Designing a nanobody against a PLAT domain-containing protein

Let us begin with a phenylalanine. It sits on a helix of our target, a PLAT domain-containing protein, right beside a glutamate, so a binder arriving here meets an oily ring and a negative charge side by side.

Here is the target: MANISRIDVRIATGNRSGAGTNGHIFIGACGREFVIDSSDDDFERGADRTYTLGAGGNVSHKEFNDPRNPQLNTGHLTRFPVYLRFEPAGDHADWNLEQVDITVNPGENQVKYTTLASGPNLWLGQNYGKMIYLKGT

And here is our starting binder, a nanobody of 118 residues: EVQLVESGGGLVQPGRSLTLSCAASGFTSDAYMTGWYRQAPGKQRELVAAIQRRALIYADSVKGRFTISRDNAKNSIYLQMNSLRPEDTALYYCAALVLVSGDFELYWGQGTQVTVSS

Folding the sequences together gives this model.
Amino acid sequence: MANISRIDVRIATGNRSGAGTNGHIFIGACGREFVIDSSDDDFERGADRTYTLGAGGNVSHKEFNDPRNPQLNTGHLTRFPVYLRFEPAGDHADWNLEQVDITVNPGENQVKYTTLASGPNLWLGQNYGKMIYLKGT
Amino acid sequence: EVQLVESGGGLVQPGRSLTLSCAASGFTSDAYMTGWYRQAPGKQRELVAAIQRRALIYADSVKGRFTISRDNAKNSIYLQMNSLRPEDTALYYCAALVLVSGDFELYWGQGTQVTVSS
């Protein structure tokens, strides 16, 4: 078991009509929920960005959006689901999710998670579901 | 409309205790984060303590001395400050990160002054 110092979250929005969103994306891990947000248009059609929580992080609200405070441990990853949760904003109801990859402690003591949505389109939102579990790899 | 009103600040001697309160309105217990920040003269505003869901978050400088808590029935957040030091002197702000009408924003109170001096 190791202390978690950093979590990299890669999120790719599909490149289809209506794919993007101005809604809010959360990553659940270790019984915590982290908001994935920056000053950019994070989830526009075709976007593919990596967000860092913890060490070297540049997400919004870094002071409480940090796996080091309270300090999380890789052993906590097996106690709670790892998931993505989408909260729609405004009248845009749905978001097309191409890919999510999570890398805990990139490099040393690394643990990875990914979506189950291999191949076909995955929609989240008011007309689908707002949450998906991520699978360990 | 989200409103946060702090109380409980004052002048206290080093080593003593003080409890800050924050009365919240315009949202219920569904805030993403609620907590306390402080700003000393000439310094940037810094997080002191926060509640994010069930996680309790403390700045290293206050860990073991301060305790944050929430009373959902009174829609209030508290900061118990023990073993106060002169460097804890600051304007203390209640804050809440809330999703309101599709906007995810951090809301602030007006602040309450804490002065630790002999």

All the structures and binding effects we discuss come from a model that predicts structure, and none has been measured at the bench. Residues are numbered sequentially along each chain, without an antibody numbering scheme.

That phenylalanine is target F64, and at the start binder M33 and L97 rest against it. Nearby, the target's strands present H24, F26 and V35 to binder F104, and E33 to binder Q52 and R53. Each variant is made from the best design so far, the current lead, and judged against it.

1. We start with L99W, in the binder's CDR3 loop, and predicted binding is reduced. Leucine lies against target H24, and so does tryptophan, but the backbone of binder G102 loses its hydrogen bond to that histidine. The bulkier ring may disturb the loop, and a new contact between binder A95 and target F64 does not appear to compensate.

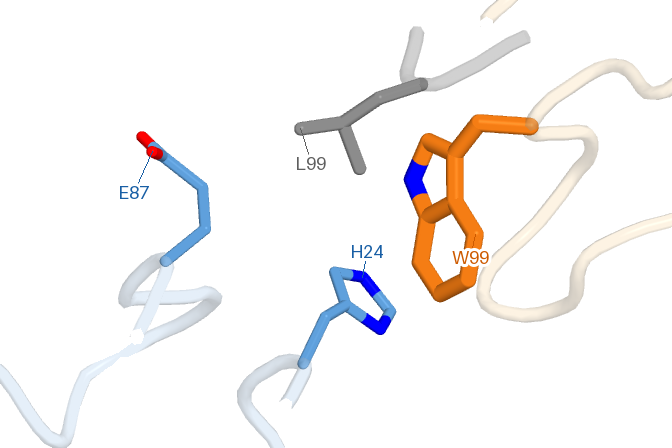
L99W is shown with target H24 and E87, with the old side chain in gray, the new one in orange and target residues in blue. Dashes in these pictures mark polar contacts in a single prediction; the text follows the consensus of the predictions, so the two can differ.

2. With G102N, in the same loop, predicted binding is improved. Glycine's backbone hydrogen bond to target H24 gives way to a bond from asparagine to the backbone of target N22, and binder A95 again meets target F64. A small polar side chain in place of flexible glycine may help settle the loop. This variant becomes the current lead.

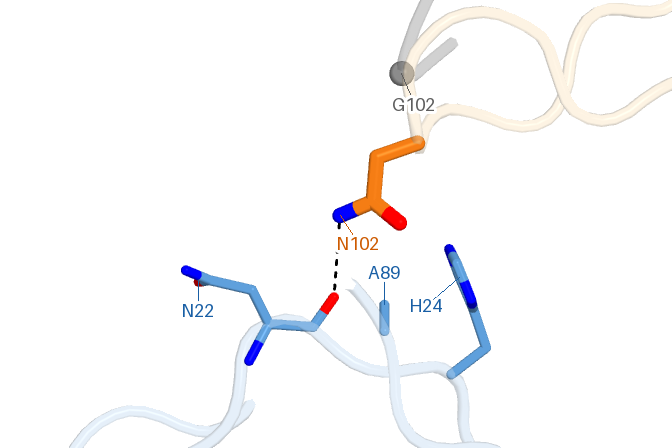
G102N is shown with target N22, H24 and A89, with the old binder laid onto the new pose.

3. Over in CDR2, A55N is expected to help. Alanine has no consistent partner, whereas asparagine hydrogen-bonds to the backbone of target G31. A glycine in a loop offers little besides its backbone, so an amide that reaches it plausibly adds a useful attachment. We carry A55N forward along with G102N.

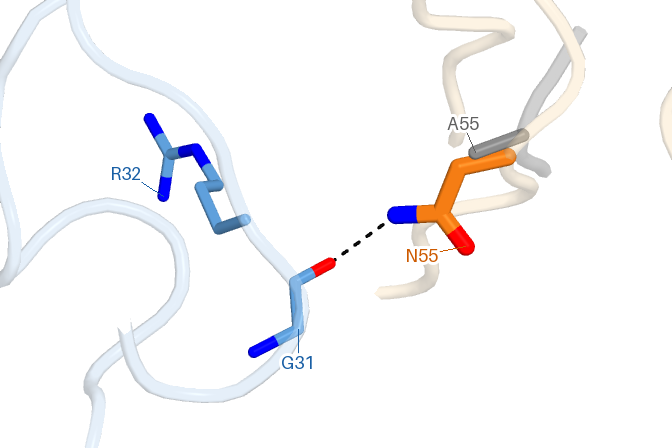
A55N is shown with target G31 and R32.

4. T34A, in CDR1, leaves predicted binding essentially unchanged. Threonine makes no lasting contact with the target, and alanine only grazes target F64, so there seems little to gain or lose. The current lead keeps its threonine.

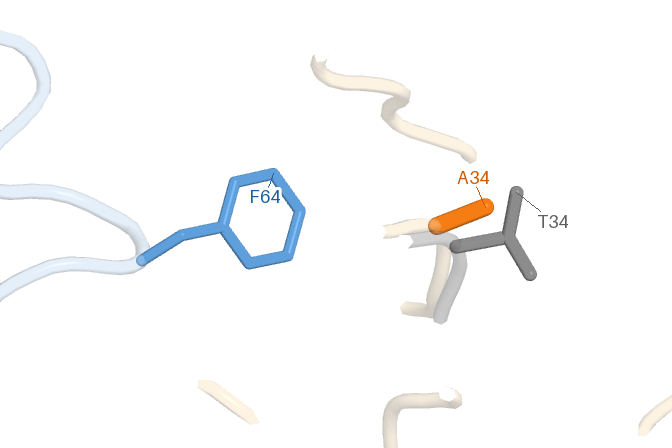
T34A is shown with target F64.

5. Now we take F104W+L106T, both in CDR3, and predicted binding is improved. Phenylalanine covers target H24, F26 and V35. Tryptophan keeps those contacts, extends to D37 and H61, and hydrogen-bonds to H24, although a backbone bond to H61 goes. At binder position 106, leucine only brushes target H61 and E63, while threonine settles against H61 and F64. The framework joins in too, with binder R45 forming a salt bridge to target E63 and binder W108 meeting F64. A broad ring with a hydrogen-bond donor seems well suited to this partly oily, partly polar patch, but we cannot divide the credit between the edits. Both enter the current lead.

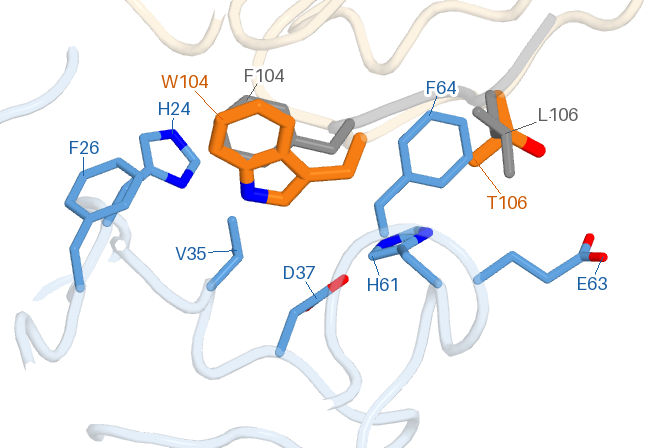
F104W+L106T is shown with target H24, F26, V35, D37, H61, E63 and F64.

6. W104N is expected to hurt badly. Asparagine makes a hydrogen bond to target D37 but gives up all of tryptophan's packing across H24, F26, V35, D37 and H61. The nanobody shifts, and binder Y37 loses its hold on target F64 and the backbone of E63. A small polar group apparently cannot stand in for that broad surface.

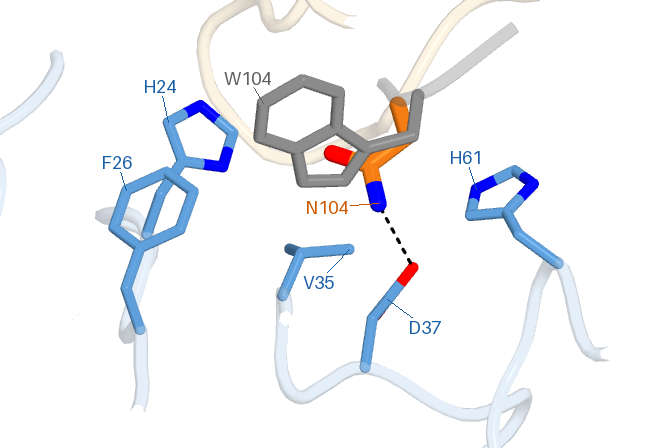
W104N is shown with target H24, F26, V35, D37 and H61.

7. With R53G+W104L, predicted binding is greatly reduced. In CDR2, glycine gives up arginine's salt bridge to target E33 and its packing against R85, though it also removes a close approach of like charges. Leucine still meets target F26, V35 and H61, but no longer H24 or D37. Either loss could matter, and this variant does not separate them.

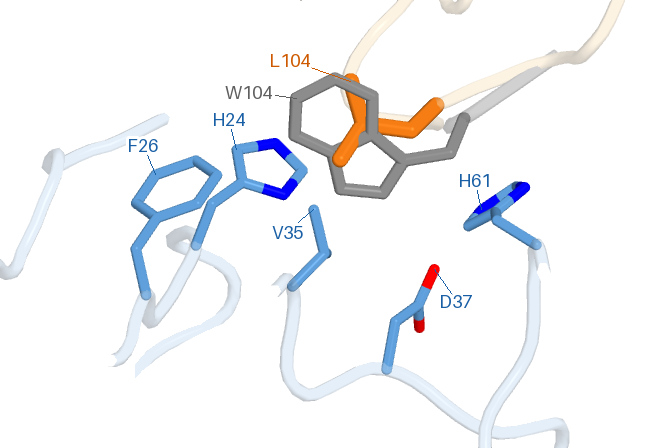
W104L is shown with target H24, F26, V35, D37 and H61.

8. N55P sharply reduces predicted binding. Proline has no donor to replace asparagine's hydrogen bond to the backbone of target G31, and it hardly reaches that residue. The salt bridge from binder R45 to target E63 also disappears. Beyond the missing bond, proline's rigid ring may strain CDR2.

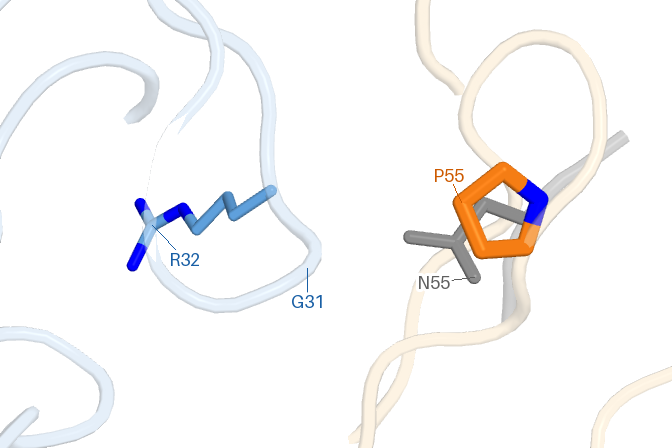
N55P is shown with target G31 and R32.

9. Next comes Y32R+Q52R, and predicted binding is reduced by a wide margin. In the current lead, Y32 of CDR1 rests on target F26 and V35 and hydrogen-bonds to E33, while Q52 of CDR2 bonds to the backbone of E33. Arginines might look attractive near that glutamate, but the model cannot place this variant reliably. We therefore have no new contacts to interpret and cannot blame either edit alone.

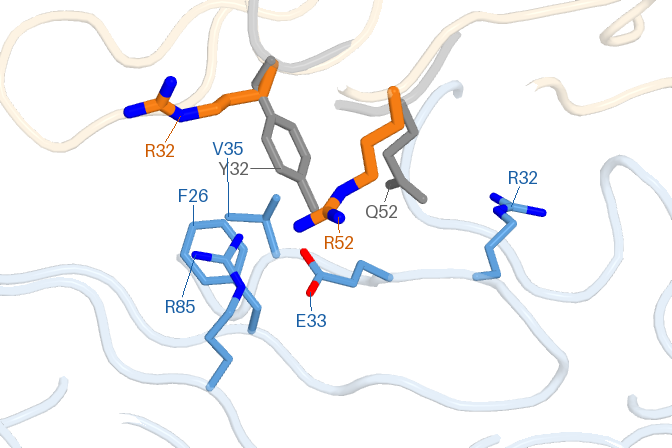
Y32R+Q52R is shown with target F26, R32, E33, V35 and R85, with the variant laid onto the earlier design's pose.

10. Y32L, made alone, is expected to hurt a great deal. Leucine still lies against target F26 and V35, but it cannot make tyrosine's hydrogen bond to E33. We can infer that oily contact is not enough here, and that the hydroxyl, the flat ring or both contribute.

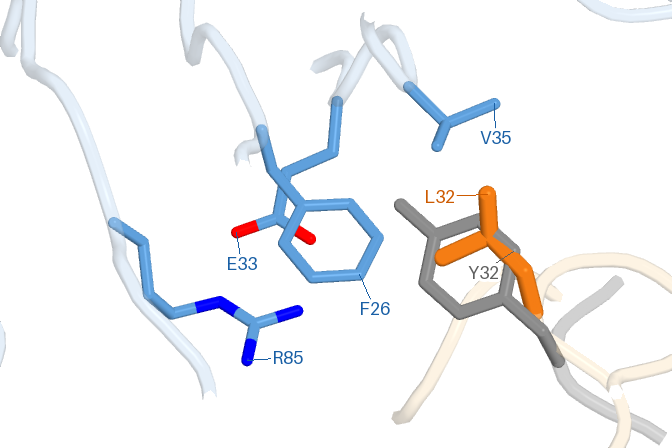
Y32L is shown with target F26, E33, V35 and R85.

11. For I57R, in CDR2, predicted binding is strongly reduced. Isoleucine nestles against target R32 and P70. Arginine loses P70 and brings its positive charge close to that of R32, so repulsion and poorer packing are likely causes. Binder R45 also loses its salt bridge to target E63.

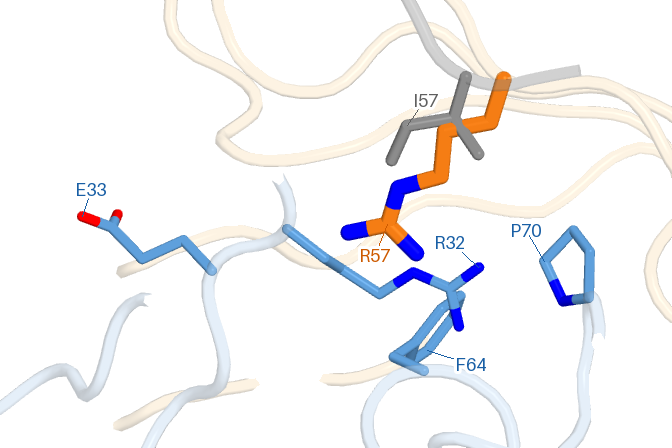
I57R is shown with target R32, E33, F64 and P70.

12. Back in CDR1, M33T brings a large reduction in predicted binding. Methionine and threonine both contact target F64, so the local contacts do not explain it. Elsewhere, some hydrogen bonds appear, while binder R45, R53 and T106 lose interactions with target E63, R85 and H61, respectively. Perhaps the short, branched side chain fits the ring less comfortably than flexible methionine does.

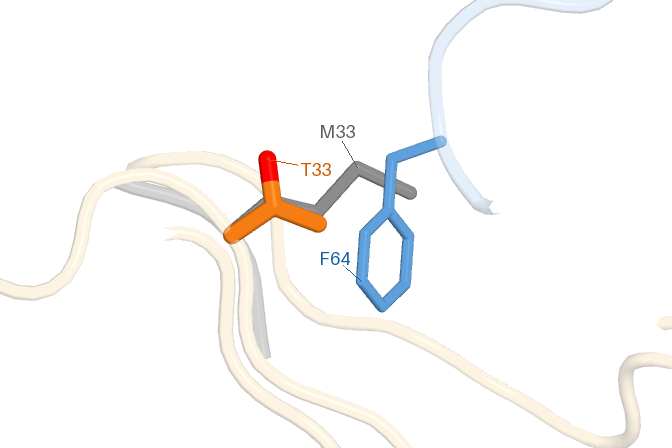
M33T is shown with target F64.

13. L97K, in CDR3, is expected to hurt severely. Leucine sits against target H61 and F64, and lysine trades that packing for a salt bridge to E63. The binder moves on the target, and its Y32 loses the hydrogen bond to target E33. The new charge pair seems a poor exchange for nonpolar cover on the phenylalanine.

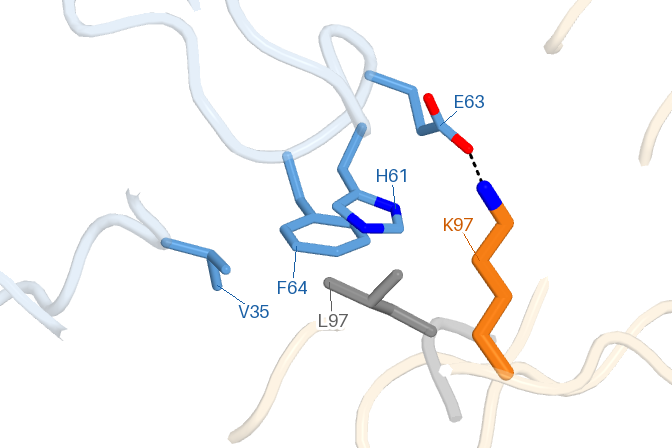
L97K is shown with target V35, H61, E63 and F64.

14. With N102D+D103K, in CDR3, predicted binding is about the same. In the current lead, N102 hydrogen-bonds to target H24 and the backbone of N22, whereas aspartate merely skims H24 and A89. Binder position 103 has no stable partner before or after, and binder W104 loses touch with H24. The contacts do not explain why these losses cost so little, which cautions us against treating asparagine's bonds as essential. Neither edit is kept.

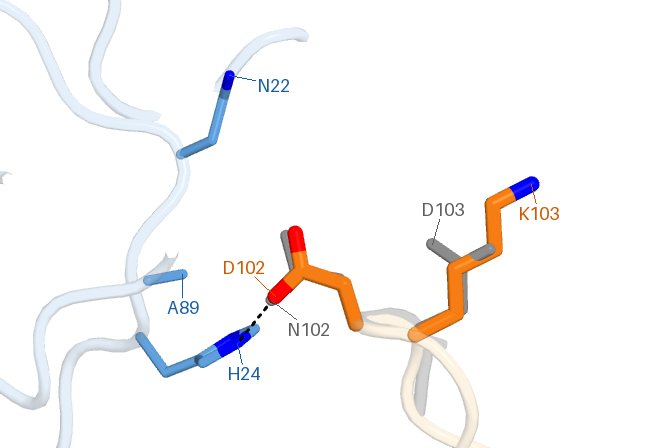
N102D+D103K is shown with target N22, H24 and A89.

15. Y32P leaves predicted binding much reduced. Proline makes only glancing contact with target F26, and tyrosine's contacts with V35 and E33 are gone, as is the bridge from binder R45 to target E63. It probably leaves the strand surface poorly covered, and it may also distort CDR1.

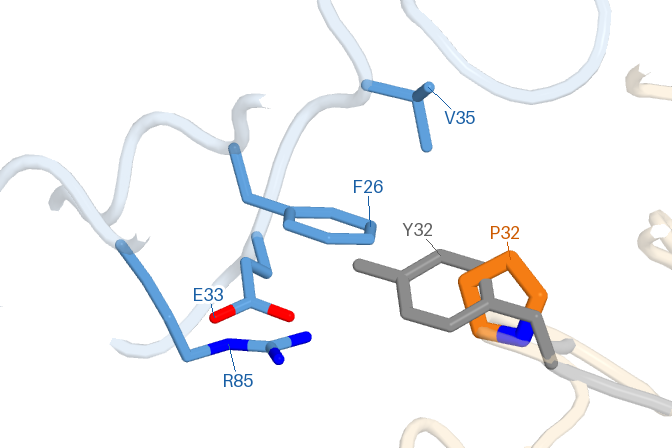
Y32P is shown with target F26, E33, V35 and R85.

16. At the same position, Y32V is expected to hurt. Valine scarcely reaches target F26 and V35 and offers no hydrogen bond to E33, which plausibly accounts for the loss. Yet it costs less than leucine, which packs more fully, and the contacts do not explain that order.

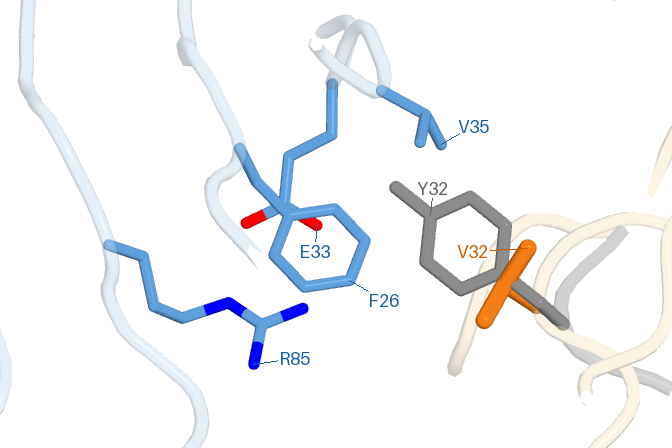
Y32V is shown with target F26, E33, V35 and R85.

17. With Y32F+N102D, predicted binding is reduced. Phenylalanine lies against target F26, E33 and V35 but lacks the hydroxyl that bonds to E33, and binder R53 loses its salt bridge to that glutamate. Aspartate again gives up the bonds to target N22 and H24. Because N102D is tolerated alongside D103K, we may suspect the missing hydroxyl, though neither edit is tested alone.

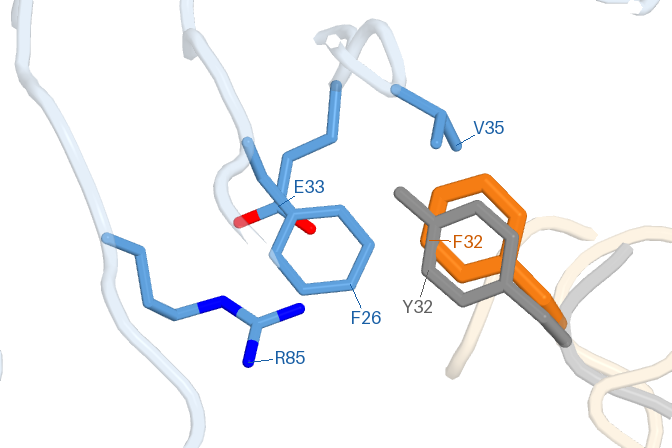
Y32F is shown with target F26, E33, V35 and R85.

Our best design is therefore variant 5, which carries A55N+G102N+F104W+L106T. Its predicted binding is greatly improved over the start, and its interface is modelled with confidence.

Here is its sequence: EVQLVESGGGLVQPGRSLTLSCAASGFTSDAYMTGWYRQAPGKQRELVAAIQRRNLIYADSVKGRFTISRDNAKNSIYLQMNSLRPEDTALYYCAALVLVSNDWETYWGQGTQVTVSS

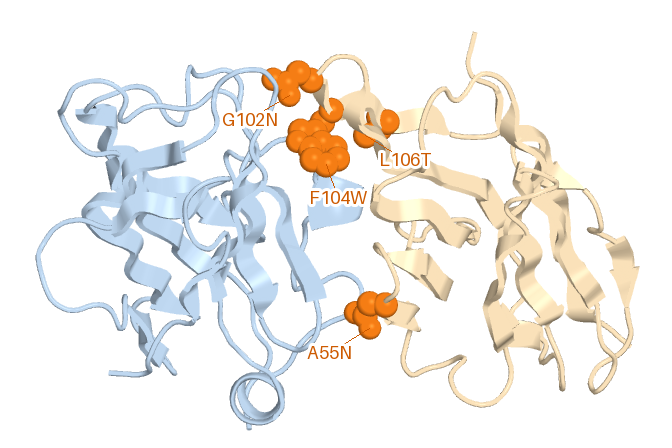
The whole final complex is shown with the target in pale blue, the binder in pale orange and the side chains that differ from the start as orange spheres.

So what does this target want from a binder? Over the strands bearing target H24, F26 and V35, the predictions favor aromatic side chains that can also hydrogen-bond: tryptophan at binder position 104 and tyrosine at 32. Around target F64, they favor nonpolar methionine at binder position 33 and leucine at 97, with threonine at 106 favored in combination with the tryptophan. Binder position 57 does better with isoleucine than with arginine against target R32 and P70.

Around those patches, the predictions favor asparagine at binder position 55, reaching the backbone of target G31, and a small polar residue at 102. The best design also keeps binder Q52 and R53 at target E33, and framework Y37 and R45 at target E63, though no variant isolates their contributions.

The predictions argue against shrinking the binder's aromatics at 32 and 104, placing proline at 32 or 55, and bringing a positive charge up to target R32. And at F64, where we began, they favor keeping nonpolar packing over trading it for a salt bridge next door.